A binder for this site on coproporphyrinogen oxidase from Enterobacterales, an enzyme of heme biosynthesis, had two kinds of chemistry to satisfy. An exposed strand edge presented backbone groups in need of hydrogen bond partners, while the helix beside it offered a largely hydrophobic face. Around both lay a rim of polar and charged residues.

The target sequence was: MMKPDAHQVKQFLLNLQDTICQQLSAVDGAEFVEDSWQREAGGGGRSRVLRNGGVFEQAGVNFSHVHGEAMPASATAHRPELAGRSFEAMGVSLVVASA

The starting design was an 89-residue minibinder: NKKLTKKKAAEVDGILESTIAKLKKLAEAFKKDPNSPLAKAAMIYLNNPDEIPKSLRDKYKHFYYLDFLIFIGDDPEDLLFILNAWFAI

Folding the sequences together gives this model.
Amino acid sequence: MMKPDAHQVKQFLLNLQDTICQQLSAVDGAEFVEDSWQREAGGGGRSRVLRNGGVFEQAGVNFSHVHGEAMPASATAHRPELAGRSFEAMGVSLVVASA
Amino acid sequence: NKKLTKKKAAEVDGILESTIAKLKKLAEAFKKDPNSPLAKAAMIYLNNPDEIPKSLRDKYKHFYYLDFLIFIGDDPEDLLFILNAWFAI
């Protein structure tokens, strides 16, 4: 297999999102609110947000799976030969904030 | 009102450390060459915690951030991993 299996990566990241949310809920006591969305330009995501919780002022754990016609310059800073190529991107992001 | 005690902060630290370890294992599963441009890009972002925006750092006493991105092109050589993580105390 010469190319990463995008389906396996997606399932890994979604399971990771579930795990992080469960662990953060155990710390905070509140549950995350889920919002699945689609992009008009391509792809979508699954956002999970905890606001005004027992411990956290906010927490977010977001999964995204998007595609585009040209890689962003920030993604190609270390690989400039990739600039302008089409892409598929997946990601998980996490923010936890307390005052 | 809201309290992030030392014990709960340690639990959040543990969650982030475990998450980072899992993401590193994912990168290892897709990579056969530790000198690849992808592996080097991932390591640069892991080692640069100063990238947290100052406005976010100033707003919260405790701020945790992690961002993992994978970009996939048509060629396996186009695979990129970007992992950023910041911890504020």
């Amino acid at each position: 297999m010469m190319k990463p299996d995008a389906h396996q990566v997606k399932q890994f990241l979604l399971n990771l999102q579930d795990t992080i949310c469960q662990q953060l809920s155990a710390v905070d006591g509140a549950e995350f609110v889920e919002d699945s969305w689609q992009r008009e330009a391509g792809g979508g995501g699954r956002s999970r947000v905890l606001r005004n919780g027992g411990v956290f002022e906010q927490a977010g754990v977001n999964f995204s799976h998007v595609h585009g016609e040209a890689m962003p310059a920030s993604a190609t800073a270390h690989r400039p030969e990739l600039a302008g190529r089409s892409f598929e991107a997946m990601g998980v992001s996490l923010v936890v904030a307390s005052a | 009102n809201k309290k992030l005690t030392k014990k709960k902060a340690a639990e959040v630290d543990g969650i982030l450390e475990s998450t980072i370890a899992k993401l590193k294992k994912l990168a290892e599963a897709f990579k056969k060459d530790p000198n690849s441009p992808l592996a080097k890009a991932a390591m640069i972002y892991l080692n640069n915690p100063d990238e947290i925006p100052k406005s976010l750092r100033d707003k919260y006493k405790h701020f945790y951030y992690l961002d993992f991105l994978i970009f996939i092109g048509d060629d396996p050589e186009d695979l990129l991993f970007i992992l950023n993580a910041w911890f504020a105390i």

All the complexes here were computer models, and every outcome was predicted from them rather than measured.

In the starting model, the binder's second strand paired with the target's edge, with binder H62, Y64, L66, F68, I70 and I72 making backbone hydrogen bonds to target S98, V96, L94, V92, M90 and E88, respectively. The binder's first helix lay along the target helix. Each variant was built on and compared with the working design, the best sequence up to that point.

The first variant combined I15R and L23F in the binder's helix and gave a large predicted loss. Binder I15 had rested against target Q23 and L24, and binder L23 against target L16, but the variant could not be placed reliably on the target. A charge in a greasy seam or a ring too bulky for its space could each have been responsible.

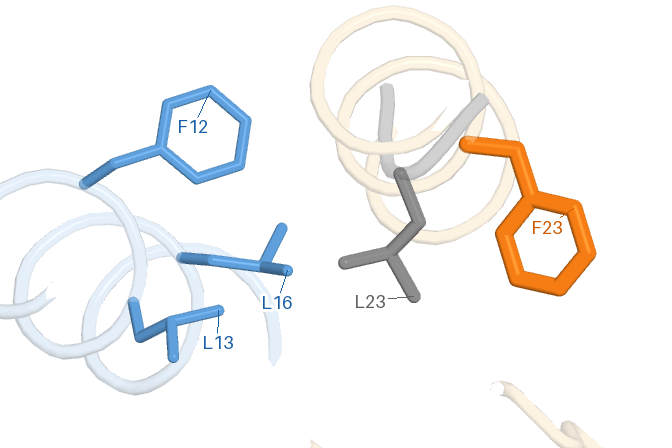
Binder L23F is shown near target F12, L13 and L16, with the variant laid onto the earlier pose, the old side chain gray, the new one orange and target residues blue. Only one of the repeated predictions is pictured each time, with dashes for its possible hydrogen bonds; a bond that most other predictions lack is treated as absent in the text.

Pairing I15W with Y64A was also predicted to diminish binding sharply, again without a dependable model of the complex. Binder Y64 had both hydrogen bonded to the backbone of target V96 and leaned against that residue. Alanine can make the same backbone bond but offers little packing, while tryptophan may have been too large to fit between the helices.

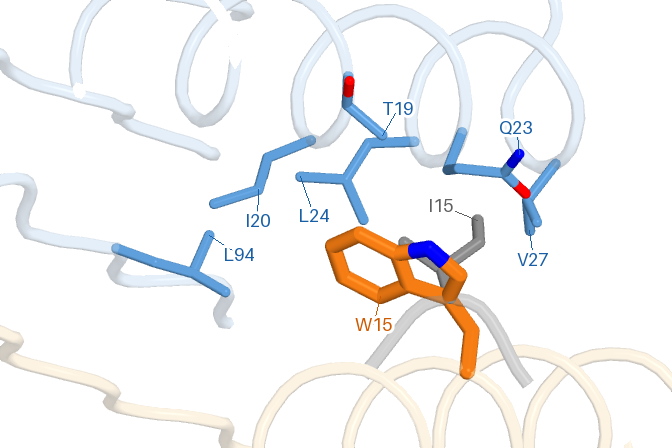
Binder I15W is shown among target T19, I20, Q23, L24, V27 and L94.

The variant with L4K and L80I scored below the working design. Binder L4, in the N-terminal loop, had nestled against target V55 and S98, whereas lysine found no lasting partner, and nearby binder K2 lost its hydrogen bonds to target N52 and G53. In the binder's third strand, position 80 traded target R79 for L82. The loop may have needed a hydrophobic anchor.

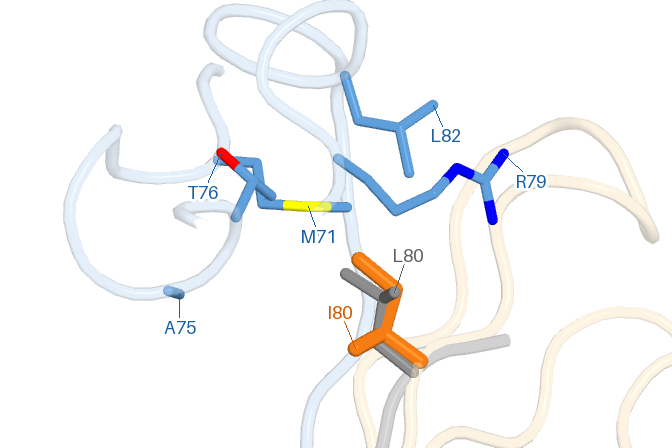
Binder L80I is shown with target M71, A75, T76, R79 and L82.

F30Q with K61V was predicted to be deleterious. The ring of binder F30 had covered target P4 and V9, contacts that the polar glutamine did not maintain. Valine at binder position 61 preserved the backbone bond to target S98 and the contact with A99. The binder also shifted, and its K2 let go of target N52 and G53. Losing the ring seemed the likelier cause, though the two substitutions were not separated.

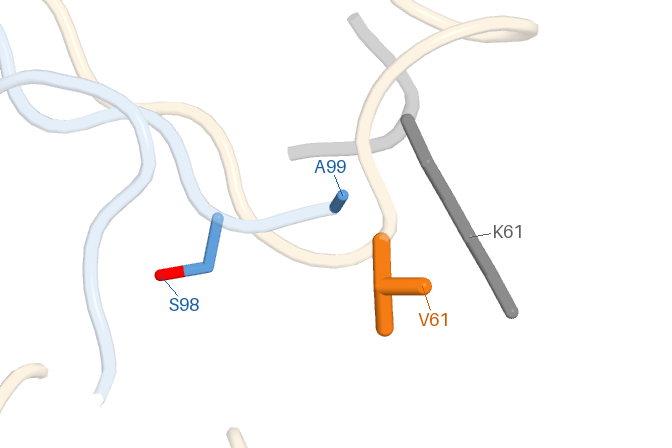
Binder K61V is shown beside target S98 and A99.

K8Q and F63L together brought a predicted gain, and both entered the working design. In the binder's helix, Q8 still lay against target V27 and V55 but lacked lysine's hydrogen bond to the V27 backbone. On the pairing strand, L63 kept target A97 and gave up V95, while binder L4 picked up target F56. These modest changes did not clearly explain the gain.

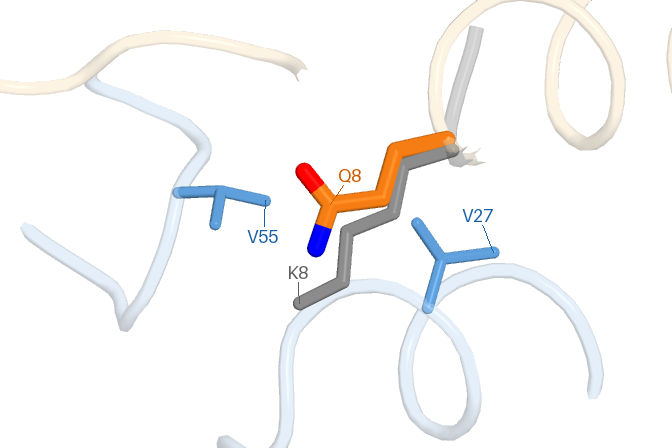
Binder K8Q is shown next to target V27 and V55.

Introducing two aspartates, Y60D and I72D, led to a large predicted loss. Binder Y60 had lain across target E57, A97 and S98 and hydrogen bonded to Q58, and aspartate held none of these. Binder D72 retained the backbone bond to target E88 but put its carboxylate near that residue's own negative charge, and the binder moved on the target. Lost packing and charge repulsion probably both contributed.

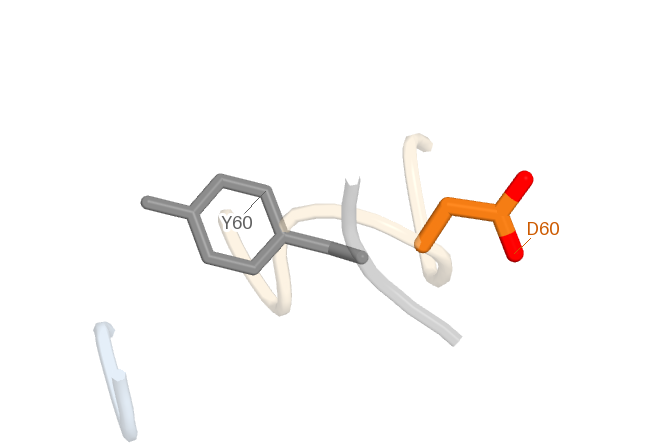
Binder Y60D is shown with the old binder laid onto the new pose and no target residue near enough to draw.

K61D with L80V was predicted to be neutral, and neither was kept. Binder position 61 lost its backbone bond to target S98 and only grazed S98 and A99. Binder L80 had no stable contact in this working design, and valine merely brushed target A75 and L82. Both positions appeared fairly tolerant, although new packing between binder I70 and target M90 may have offset a cost.

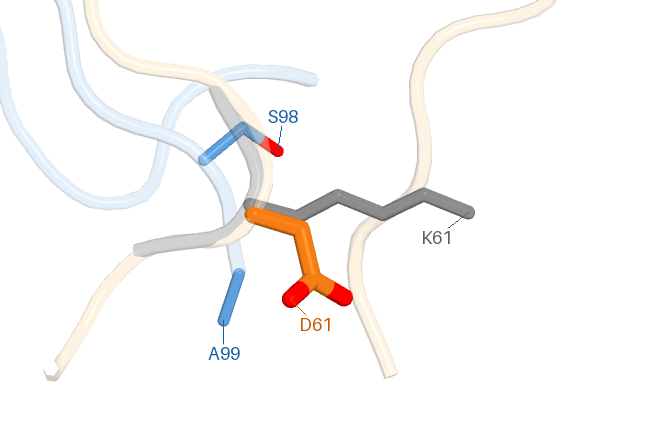
Binder K61D is shown alongside target S98 and A99.

The double histidine variant, E11H and Y60H, scored below the working design. Binder position 11 stayed against target V27. Binder H60 kept target A97 and formed a hydrogen bond to E57, but lacked tyrosine's bond to Q58 and its broader packing, and binder K2 lost target N52. The smaller ring may have covered this patch less well.

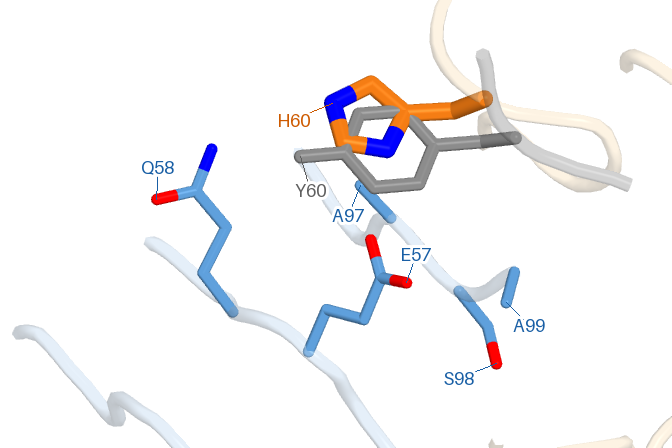
Binder Y60H is shown with target E57, Q58, A97, S98 and A99.

Combining I15R with I70V was predicted to be strongly deleterious. No trustworthy arrangement emerged to show what became of binder I15's contacts with target Q23 and L24, or of binder I70's backbone bond to target M90. Arginine had now given this result with two different partners, suggesting that a long, charged side chain fitted poorly between the helices.

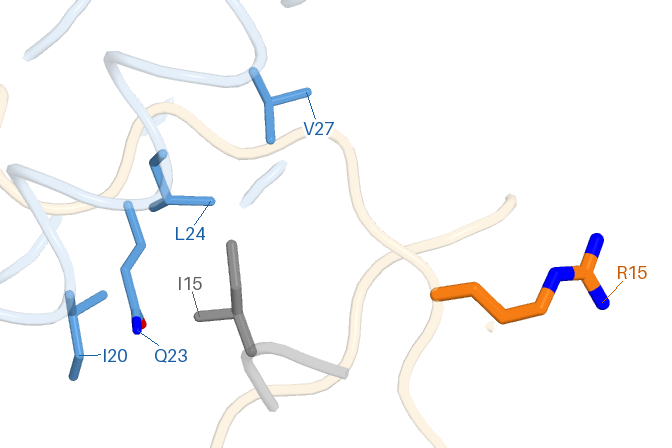
Binder I15R is shown near target I20, Q23, L24 and V27, with the variant laid onto the earlier pose.

D67H and L80Q were predicted to boost binding and were carried forward. On the pairing strand, binder D67 had only skimmed target V92 and S93, whereas histidine settled against S93. Binder position 80 had no persistent contact before or after. Elsewhere, binder W86 reached target A89, while binder L16 lost target L94 and binder Y60 lost target S98. Better packing at position 67, or a more polar residue at the unengaged position 80, could have helped.

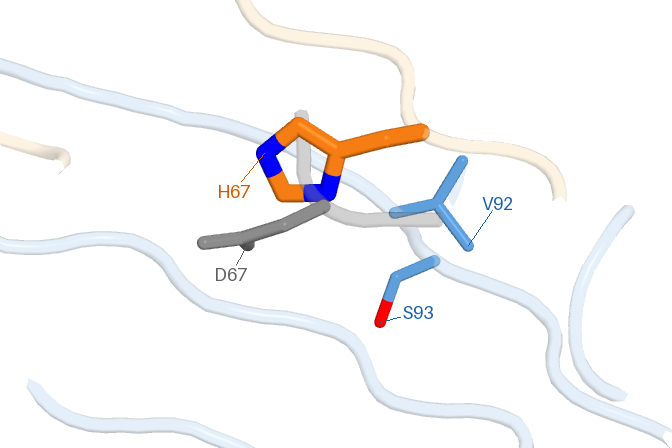
Binder D67H is shown beside target V92 and S93.

A41E with I70V produced a predicted loss. Binder A41, in a loop, had made no regular contact, and glutamate formed a salt bridge with target R85. Binder V70 kept the backbone bond to target M90. The contacts therefore did not account for the result, though valine's missing carbon or the cost of stripping water from a charge might have mattered.

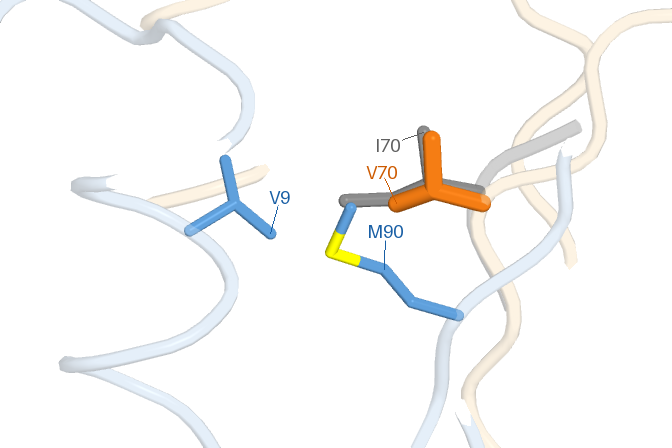
Binder I70V is shown with target V9 and M90.

When I70V came with G73P, the variant scored far below the working design. The backbone bond to target M90 again survived. Binder G73, just past the pairing strand, had lightly touched target S86 and F87; proline did not, and binder W86 lost target A89. Proline cannot adopt many conformations open to glycine, so a strained turn might explain why this pair fared worse than the previous one.

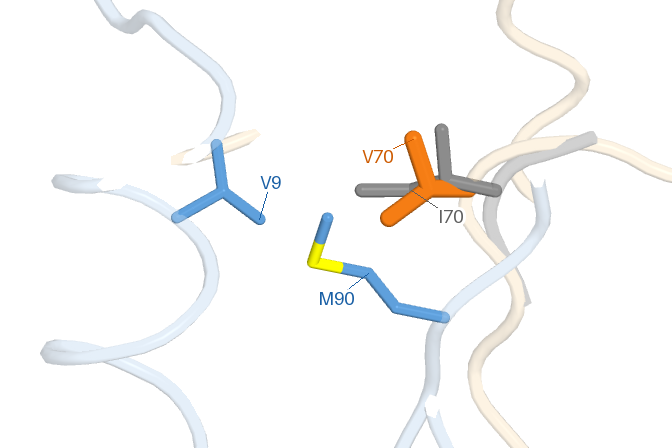
Target V9 and M90 are shown around the binder's I70V substitution.

F68Y and F71V, both on the pairing strand, were predicted to diminish binding. Binder Y68 kept target L13 and the backbone bond to V92, but lost phenylalanine's packing against V92. Binder F71 had rested on target A89, whereas valine scarcely reached E88. A hydroxyl in a nonpolar pocket and the removal of a ring were both plausible costs.

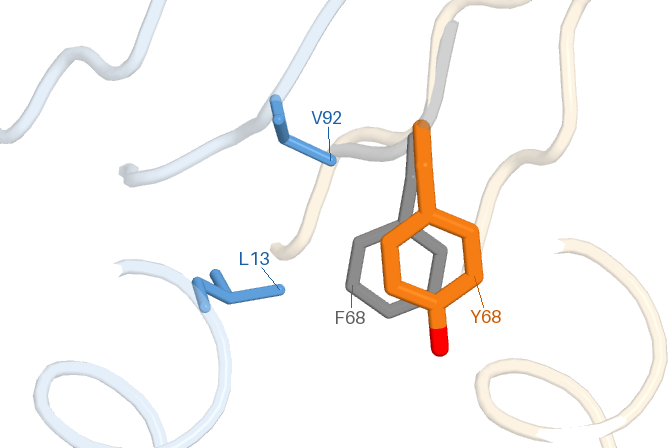
Binder F68Y is shown next to target L13 and V92.

I15A with F68M gave a large predicted loss. Binder I15 had contacted target Q23 and L24, and binder F68 target L13 and V92, but the variant had no convincing placement. Both substitutions may have loosened the hydrophobic packing. Charged, larger and smaller replacements for I15 had all accompanied large losses, pointing to a need for isoleucine's size and character, although none was tested alone.

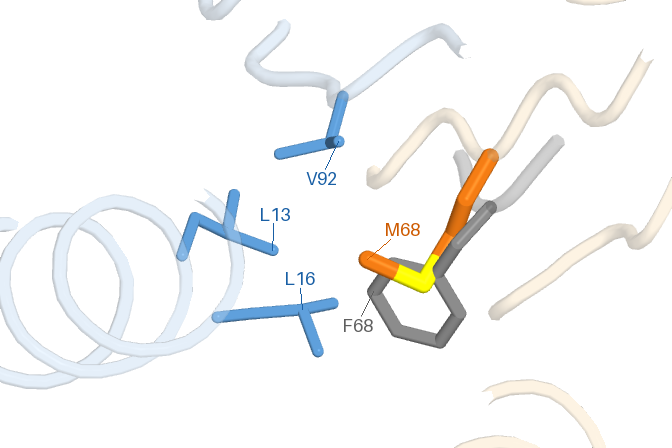
Binder F68M is shown among target L13, L16 and V92.

I72W with A85V was predicted to be beneficial, and the pair joined the working design. Binder I72 had contacted only target E88. Tryptophan kept that packing and backbone bond, added another hydrogen bond to E88, and spread across target K3, P4, A6 and M90. Binder position 85 lost its faint contacts with target M71 and A75, while binder K2 gained a backbone bond to target A99 and binder L16 regained target L94. The broad indole ring, which can also donate a hydrogen bond, offered the most plausible explanation, though its effect was not isolated.

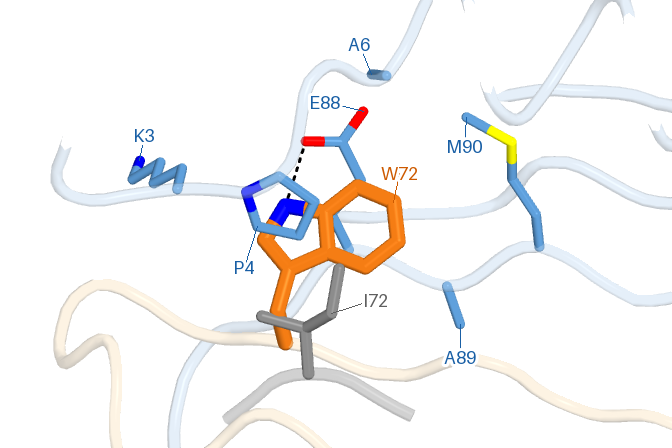
Binder I72W is shown with target K3, P4, A6, E88, A89 and M90.

The variant carrying K2F and I82L scored below the new working design. Binder K2 had bonded to the backbones of target G53 and A99 and lain against V55 and E57. Phenylalanine instead touched target N52, F56, E57 and S98, with a backbone hydrogen bond to S98. Binder position 82 stayed out of steady contact. The new packing may not have repaid the lost bonds, and binder L38 and H62 also slipped from target K3 and A99, respectively.

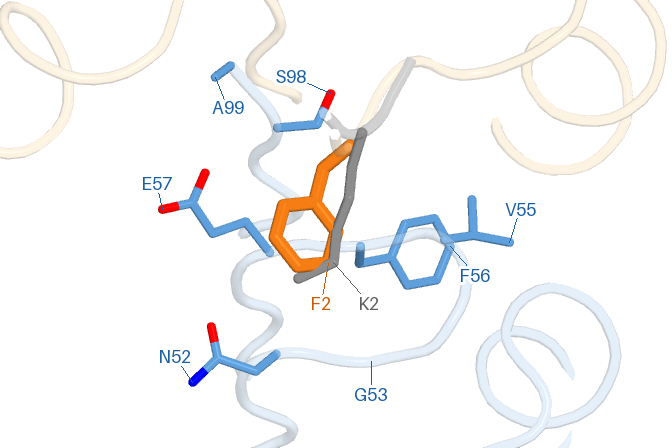
Binder K2F is shown amid target N52, G53, V55, F56, E57, S98 and A99.

L4M with K61N resulted in a predicted loss. Methionine extended binder position 4 from target F56 to V55 and S98 as well, and N61 sat more firmly on target A99 than lysine had. However, binder K2 lost its backbone bond to A99, and binder L38 and H62 again left target K3 and A99. The local gains may have come at the expense of these contacts.

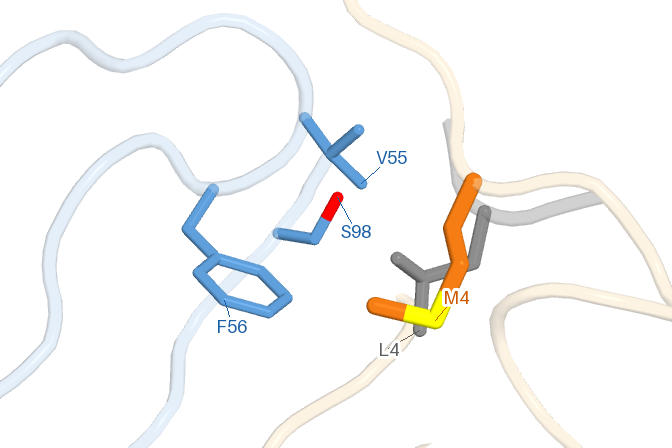
Binder L4M is shown near target V55, F56 and S98.

The best design overall carried K8Q, F63L, D67H, I72W, L80Q and A85V. It scored far above the start in predicted binding, and its interface was modelled with confidence.

Its sequence was: NKKLTKKQAAEVDGILESTIAKLKKLAEAFKKDPNSPLAKAAMIYLNNPDEIPKSLRDKYKHLYYLHFLIFWGDDPEDLQFILNVWFAI

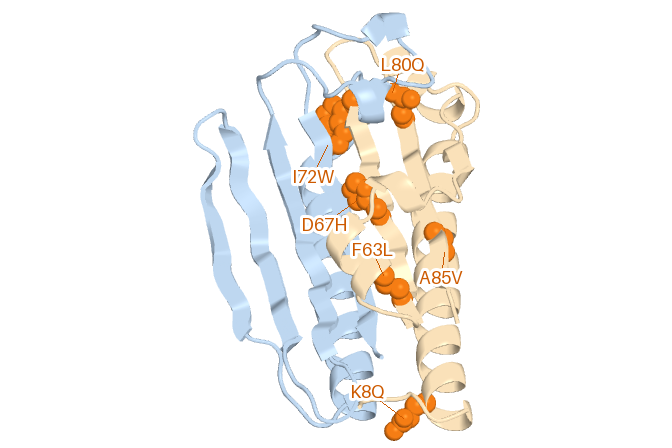
The final complex is shown with the target pale blue, the binder pale orange and the side chains that differ from the start as orange spheres.

The predictions favored a binder that paired a strand with target E88 through S98 and laid closely fitting hydrophobic side chains against the target helix. On the binder, that meant isoleucine at 15 above all, phenylalanine at 30, 68 and 71, tyrosine at 60 and 64, and probably isoleucine at 70. They also favored histidine at 67 beside target S93, tryptophan at 72 between target E88 and the target's N-terminal segment, and lysine at 2 with leucine at 4 near target V55 and F56. Since substitutions came in pairs, each of these preferences remained an inference.

The changes to avoid were charging or resizing binder position 15, stripping rings from those aromatic positions, placing acids near target E57 or E88, and putting proline at binder position 73. Extra contacts alone, even a salt bridge, did not guarantee a predicted gain.